# Mutating a nanobody against a bacterial HMA domain

The target was a bacterial HMA domain-containing protein, possibly just one domain of it: MAAPITYRLHVDGLSCPFCAYGLEKKLGEVDGVQSLETNIKDGTVTVTMKDGAPLSEVSAKQAVKAAGFSLRKLEPVQSAPAGQTK

The starting nanobody was: QVQLVESGGGLVQAGGSLRLSCAASESISSFDYMGWFRQAPGPEREFVATIEISDGSTYYRNSVKGRFTISRDNAKNTVYLQMNNMKPEDTAVYYCAAGRRLSEYSDEYEFYWGQGTQVTVSS

Structures and outcomes alike were computed rather than measured, with binding changes reflecting how a prediction model rated each variant's interface. Numbering is sequential along each chain, rather than by an antibody scheme.

The nanobody sat against the target's S15–C16 loop and the helix after it. Binder residues Y33, T50, A97 and F111 surrounded target F18. The framework reached further: F37 and W113 lay against target Y21, F47 against C19 and F69, E44 formed a salt bridge with K26, and N62 hydrogen-bonded to G68 and S70.

## 1. Y to G at position 33, F to R at position 111

Binder Y33, in CDR1, covered target C16, P17 and F18, while F111, in CDR3, lay against F18 and Y21. The calculation disfavored this mutant. No reliable pose emerged; losing two rings probably stripped cover from that nonpolar patch.

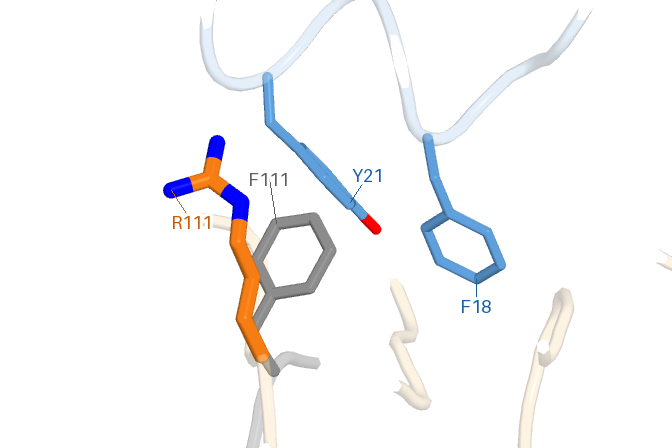
F to R at 111 beside target F18 and Y21, with the old side chain gray, the new orange and target residues blue. In every panel, a dashed line is a polar contact in that particular model; a bond that most other predictions lack is treated as absent in the text.

## 2. Y to F at position 33, A to P at position 97

Y33 touched target C16, P17 and F18, and A97, in CDR3, touched F18. The pair was disfavored and its placement uncertain. Proline may have distorted the backbone, though the lost hydroxyl could also matter.

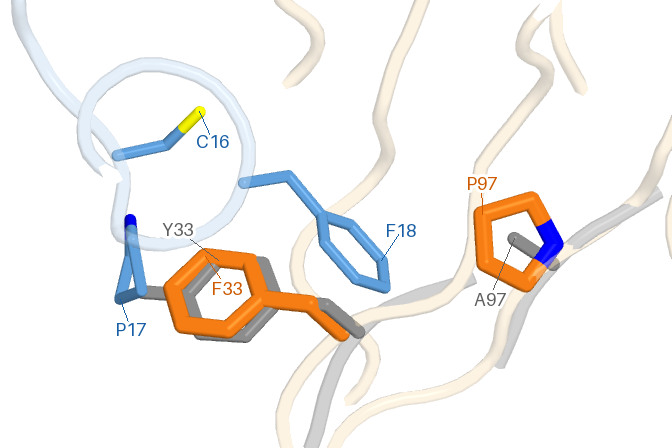
Y to F at 33 and A to P at 97, with target C16, P17 and F18.

## 3. T to Y at position 50, Y to E at position 109

T50, in CDR2, met target C16 and F18; Y109, in CDR3, rested on P17. The calculation went against this mutant and could not place it confidently. Crowding at 50 or lost packing at 109 might explain that.

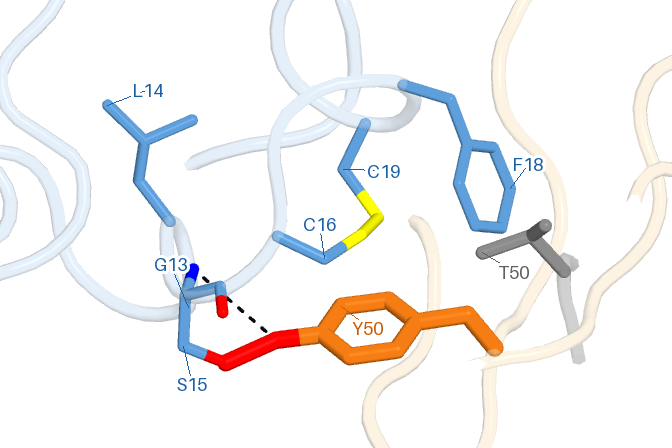
T to Y at 50, near target S15, C16, F18 and C19.

## 4. Y to F at position 59

Y59, in CDR2, lay across target S15, C16 and C19. The calculation was indifferent, so tyrosine stayed. Phenylalanine kept those contacts, suggesting the hydroxyl was dispensable, and binder R61 gained a hydrogen bond to the backbone of target A67.

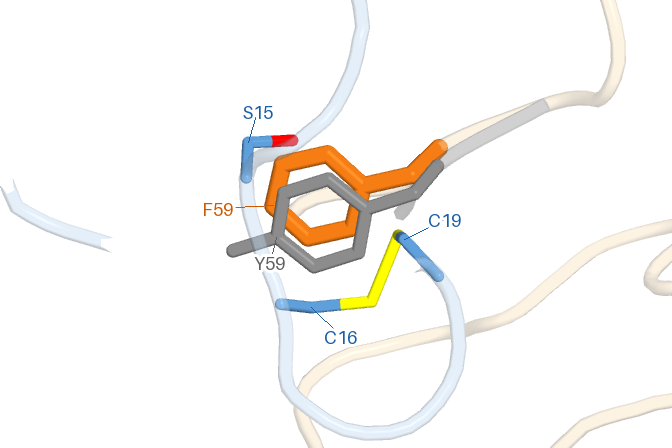
Y to F at 59, with target S15, C16 and C19.

## 5. Y to T at position 33, Y to H at position 109

Both tyrosines touched target P17, and Y33 also reached C16 and F18. Replacing them was disfavored. Without a dependable pose, reduced packing around P17 was only a guess at the cause.

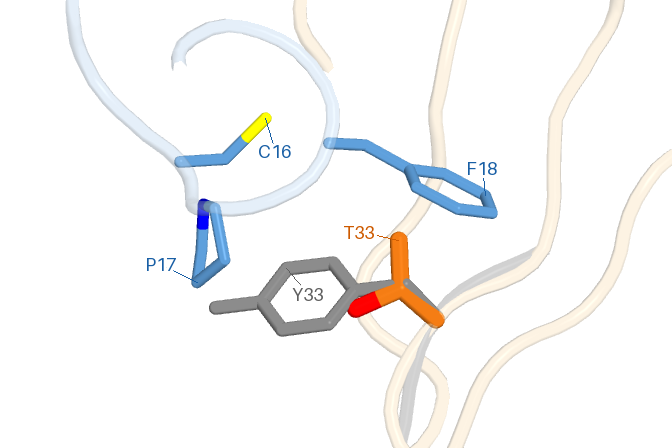
Y to T at 33, laid onto the earlier pose, with target C16, P17 and F18.

## 6. G to I at position 35

G35, in CDR1, only grazed target F18. Isoleucine was disfavored and left the pose unresolved, perhaps because there was no room for a bulky side chain.

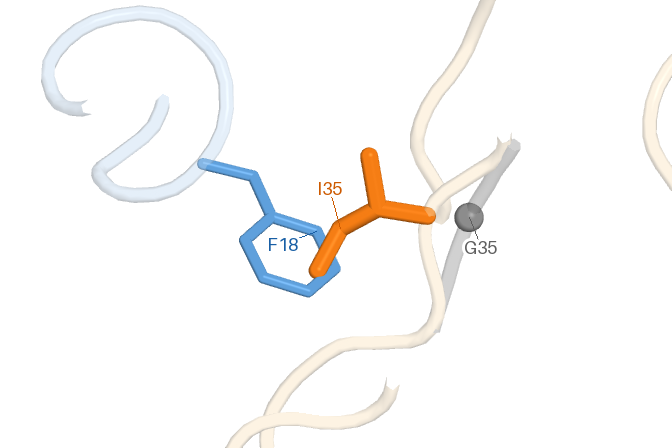
G to I at 35, laid onto the earlier pose, beside target F18.

## 7. A to V at position 98

A98, in CDR3, made marginal contact with target F18. Valine was neither favored nor disfavored and was not kept. It reached F18 no better, so the extra carbons apparently added little.

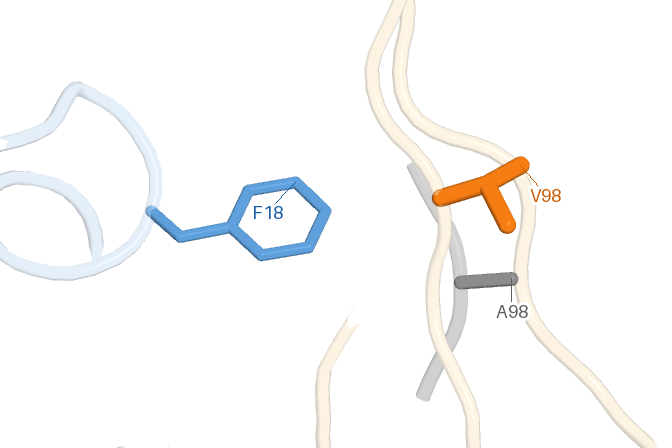
A to V at 98, beside target F18.

## 8. M to L at position 34, G to L at position 35

Both CDR1 residues just brushed target F18. The calculation disfavored the two leucines and gave no trustworthy pose. This fitted a lack of space at 35, although position 34 may have contributed.

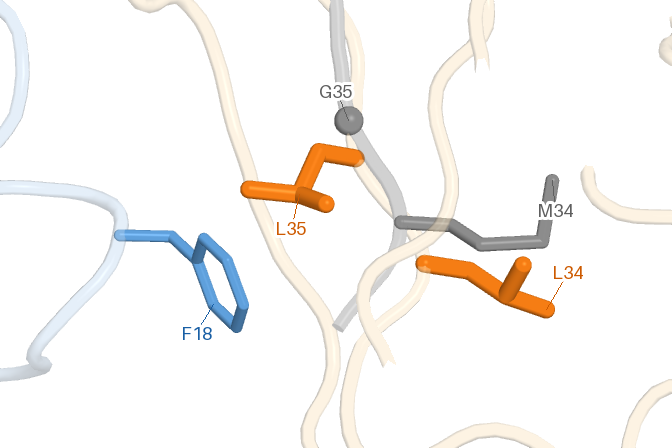
M to L at 34 and G to L at 35, with target F18.

## 9. T to H at position 50

T50 sat against target C16 and F18. Histidine was disfavored, with no convincing placement. As with tyrosine, a ring was probably too large here.

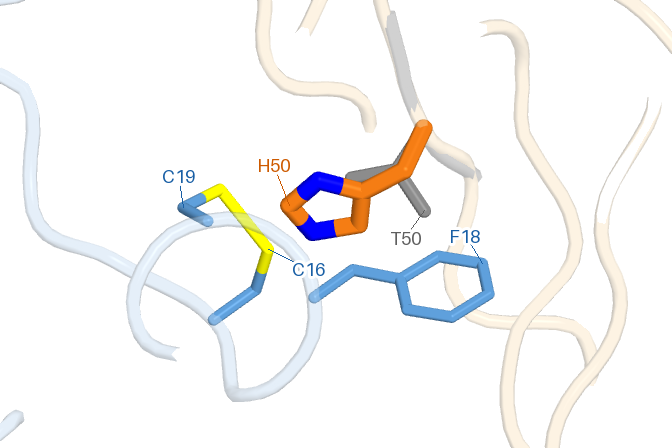
T to H at 50, laid onto the earlier pose, with target C16, F18 and C19.

## 10. T to S at position 50, G to L at position 99

T50 touched target C16 and F18, while G99, in CDR3, scarcely reached F18. The calculation favored this mutant, which replaced the start as the best design so far. S50 let go of C16 but kept F18, and L99 now packed against F18. Added nonpolar burial was a plausible reason, but neither mutation was tested alone.

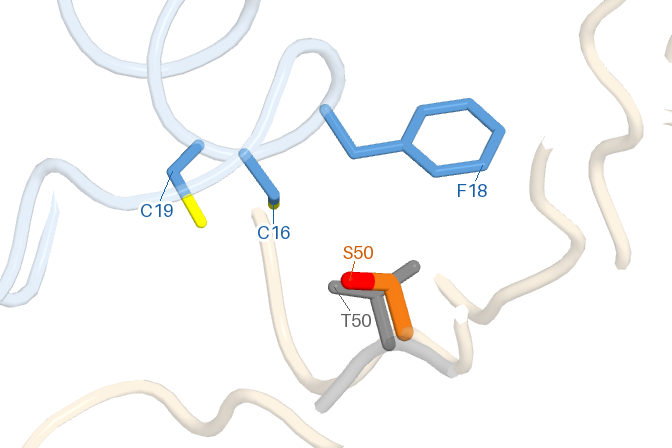
T to S at 50, with target C16, F18 and C19.

## 11. Y to F at position 59, F to N at position 111

Y59 covered target S15, C16 and C19, and F111 met F18 and Y21. This combination was disfavored. F59 lost C19, and N111 made no consistent target contact. Since F59 alone had been neutral earlier, the missing ring at 111 was the likelier cause.

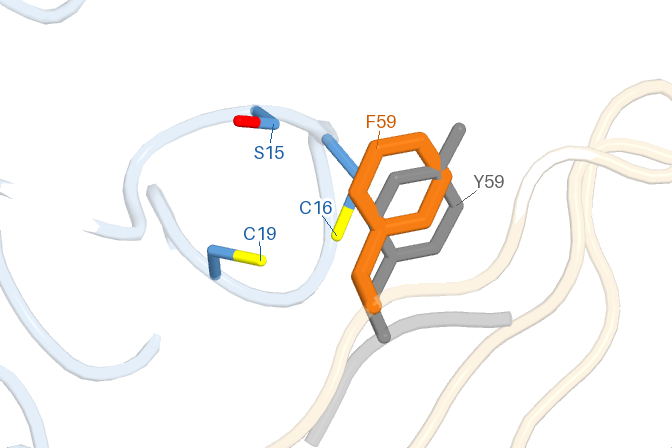
Y to F at 59, with target S15, C16 and C19.

## 12. S to F at position 50, Y to L at position 109

S50 touched target F18, and Y109 touched P17. The calculation strongly disfavored the pair and found no credible pose. Another ring at 50 again suggested crowding, though leucine at 109 could share responsibility.

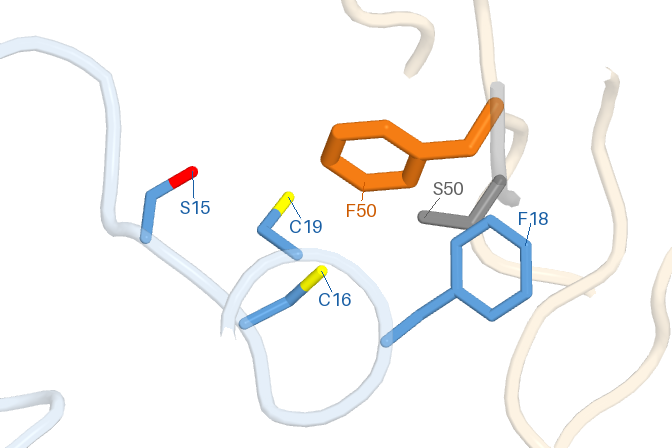
S to F at 50, with target S15, C16, F18 and C19.

## 13. Y to E at position 33

Y33 lay over target C16, P17 and F18. Glutamate was strongly favored, and this mutant became the best design so far. E33 kept all three contacts and added a hydrogen bond to the backbone of F18. Backbone NH groups at the start of a helix lack their usual partners, so the carboxylate probably capped this one.

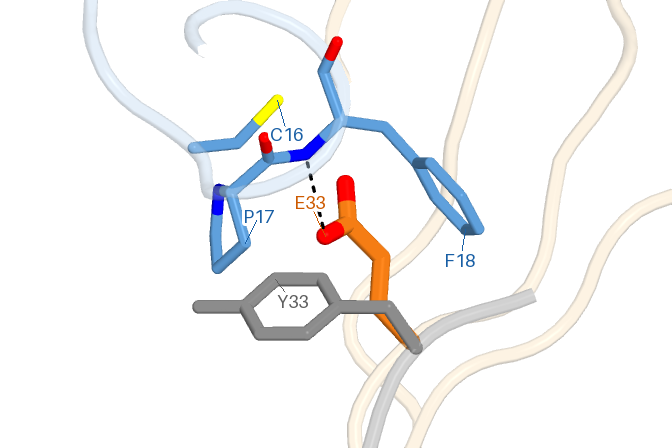
Y to E at 33, with target C16, P17 and F18.

## 14. L to I at position 99, Y to R at position 109

L99 by now touched target P17 and F18, and Y109 rested on P17. The mutant was heavily disfavored. I99 kept only F18, and R109 hardly reached P17, so uncovering that proline from both positions was probably costly.

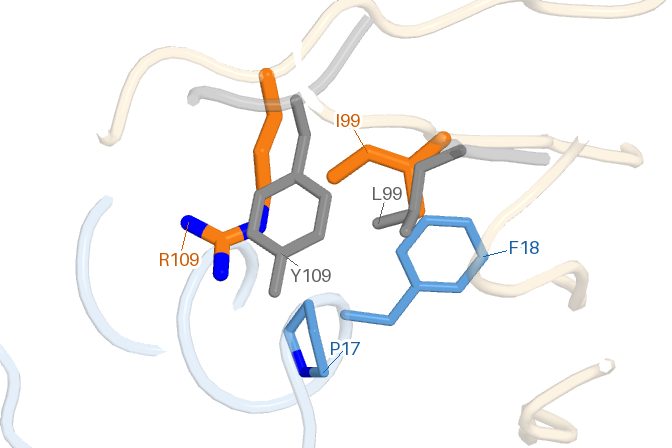
L to I at 99 and Y to R at 109, with target P17 and F18.

## 15. Y to S at position 59, L to M at position 99

Y59 spanned target S15, C16 and C19; L99 met P17 and F18. The calculation disfavored these mutations. M99 preserved leucine's contacts, while S59 hydrogen-bonded to S15 and touched C16 but lost C19. The new bond may not have compensated for the ring.

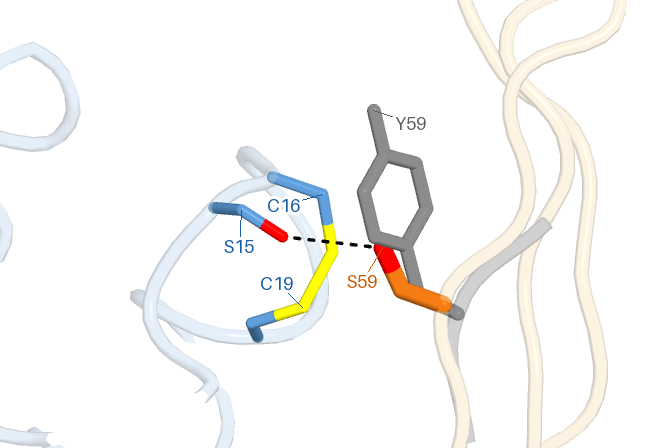
Y to S at 59, with target S15, C16 and C19.

## 16. S to R at position 54

S54, in CDR2, had no lasting contact with the target. Arginine left the calculation essentially unchanged and was dropped. It found no steady partner either, presumably being too far away.

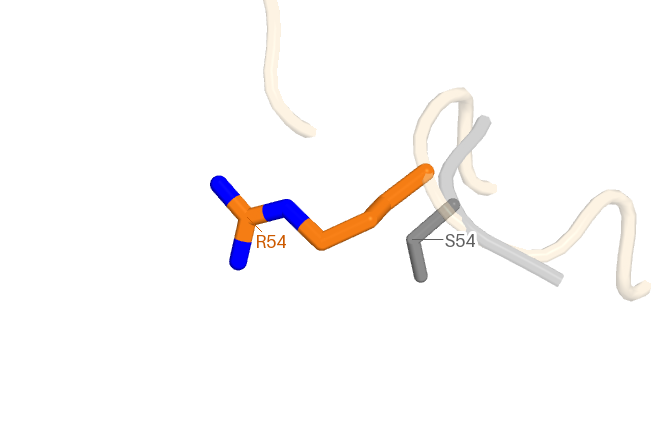
S to R at 54, with no target residue close enough to draw.

## 17. E to W at position 33, L to M at position 99

E33 touched target C16, P17 and F18 and bonded to the F18 backbone; L99 met P17 and F18. This pair was strongly disfavored. Both replacements kept the packing, but the hydrogen bond vanished. Its loss was the likeliest explanation, though methionine was never tested alone.

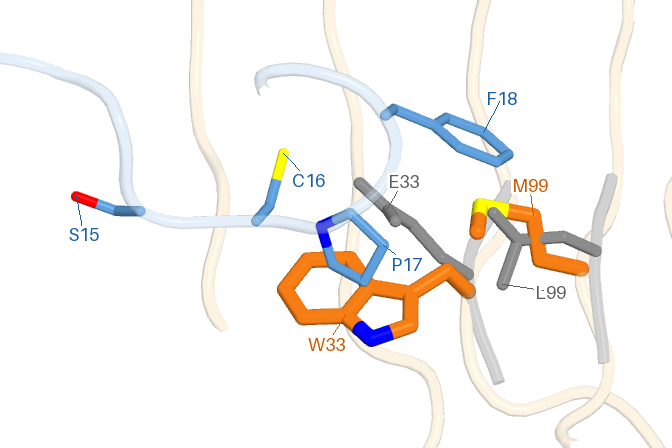
E to W at 33 and L to M at 99, with target S15, C16, P17 and F18.

## 18. Y to F at position 59, F to Y at position 111

Y59 lay on target S15, C16 and C19, and F111 on F18 and Y21. The calculation favored the exchange, and both mutations were kept. Each ring retained its partners, so the contacts did not explain the gain. F59's earlier neutrality hinted at Y111, but that was in a different background.

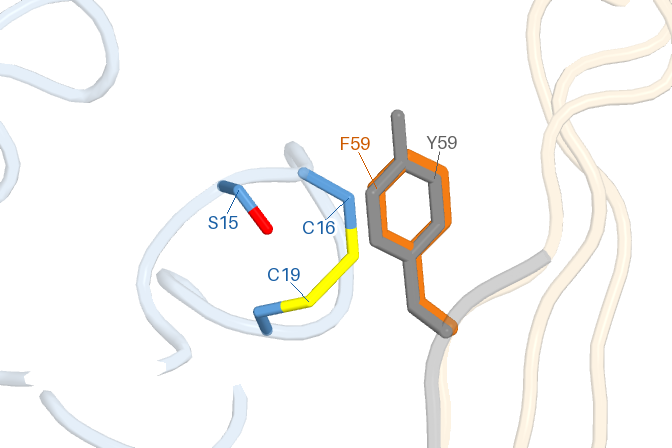
Y to F at 59, with target S15, C16 and C19.

## The resulting design

The best design overall carried E33, S50, F59, L99 and Y111: QVQLVESGGGLVQAGGSLRLSCAASESISSFDEMGWFRQAPGPEREFVASIEISDGSTFYRNSVKGRFTISRDNAKNTVYLQMNNMKPEDTAVYYCAALRRLSEYSDEYEYYWGQGTQVTVSS

It was strongly favored over the start, and its interface was predicted with confidence.

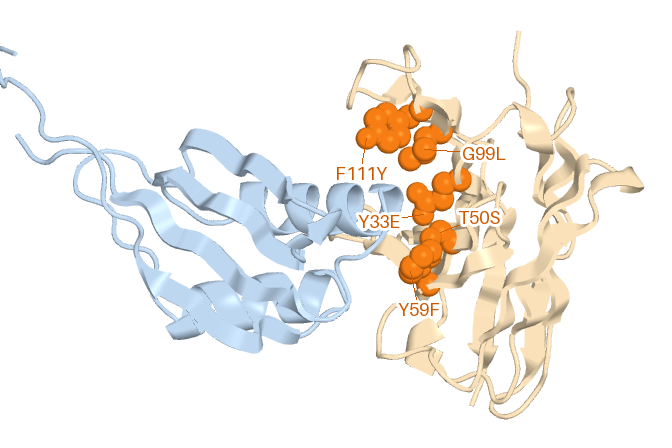
The final complex, target pale blue and binder pale orange, with side chains that differ from the start as orange spheres.

## What this target wants

The predictions favored enclosing target F18 in nonpolar side chains while satisfying its backbone. Glutamate at binder position 33 supplied that hydrogen bond and was the only mutation favored on its own. Leucine at 99 and tyrosine at 109 covered target P17, an aromatic ring at 111 spanned F18 and Y21, and another at 59 covered S15, C16 and C19. Framework F37, F47, W113 and N62 extended the interface, though they were never varied.

The predictions also favored small residues at binder positions 35 and 50. They argued against bulk there and, less directly because those mutations came in pairs, against proline at 97 or giving up the rings at 59, 109 and 111.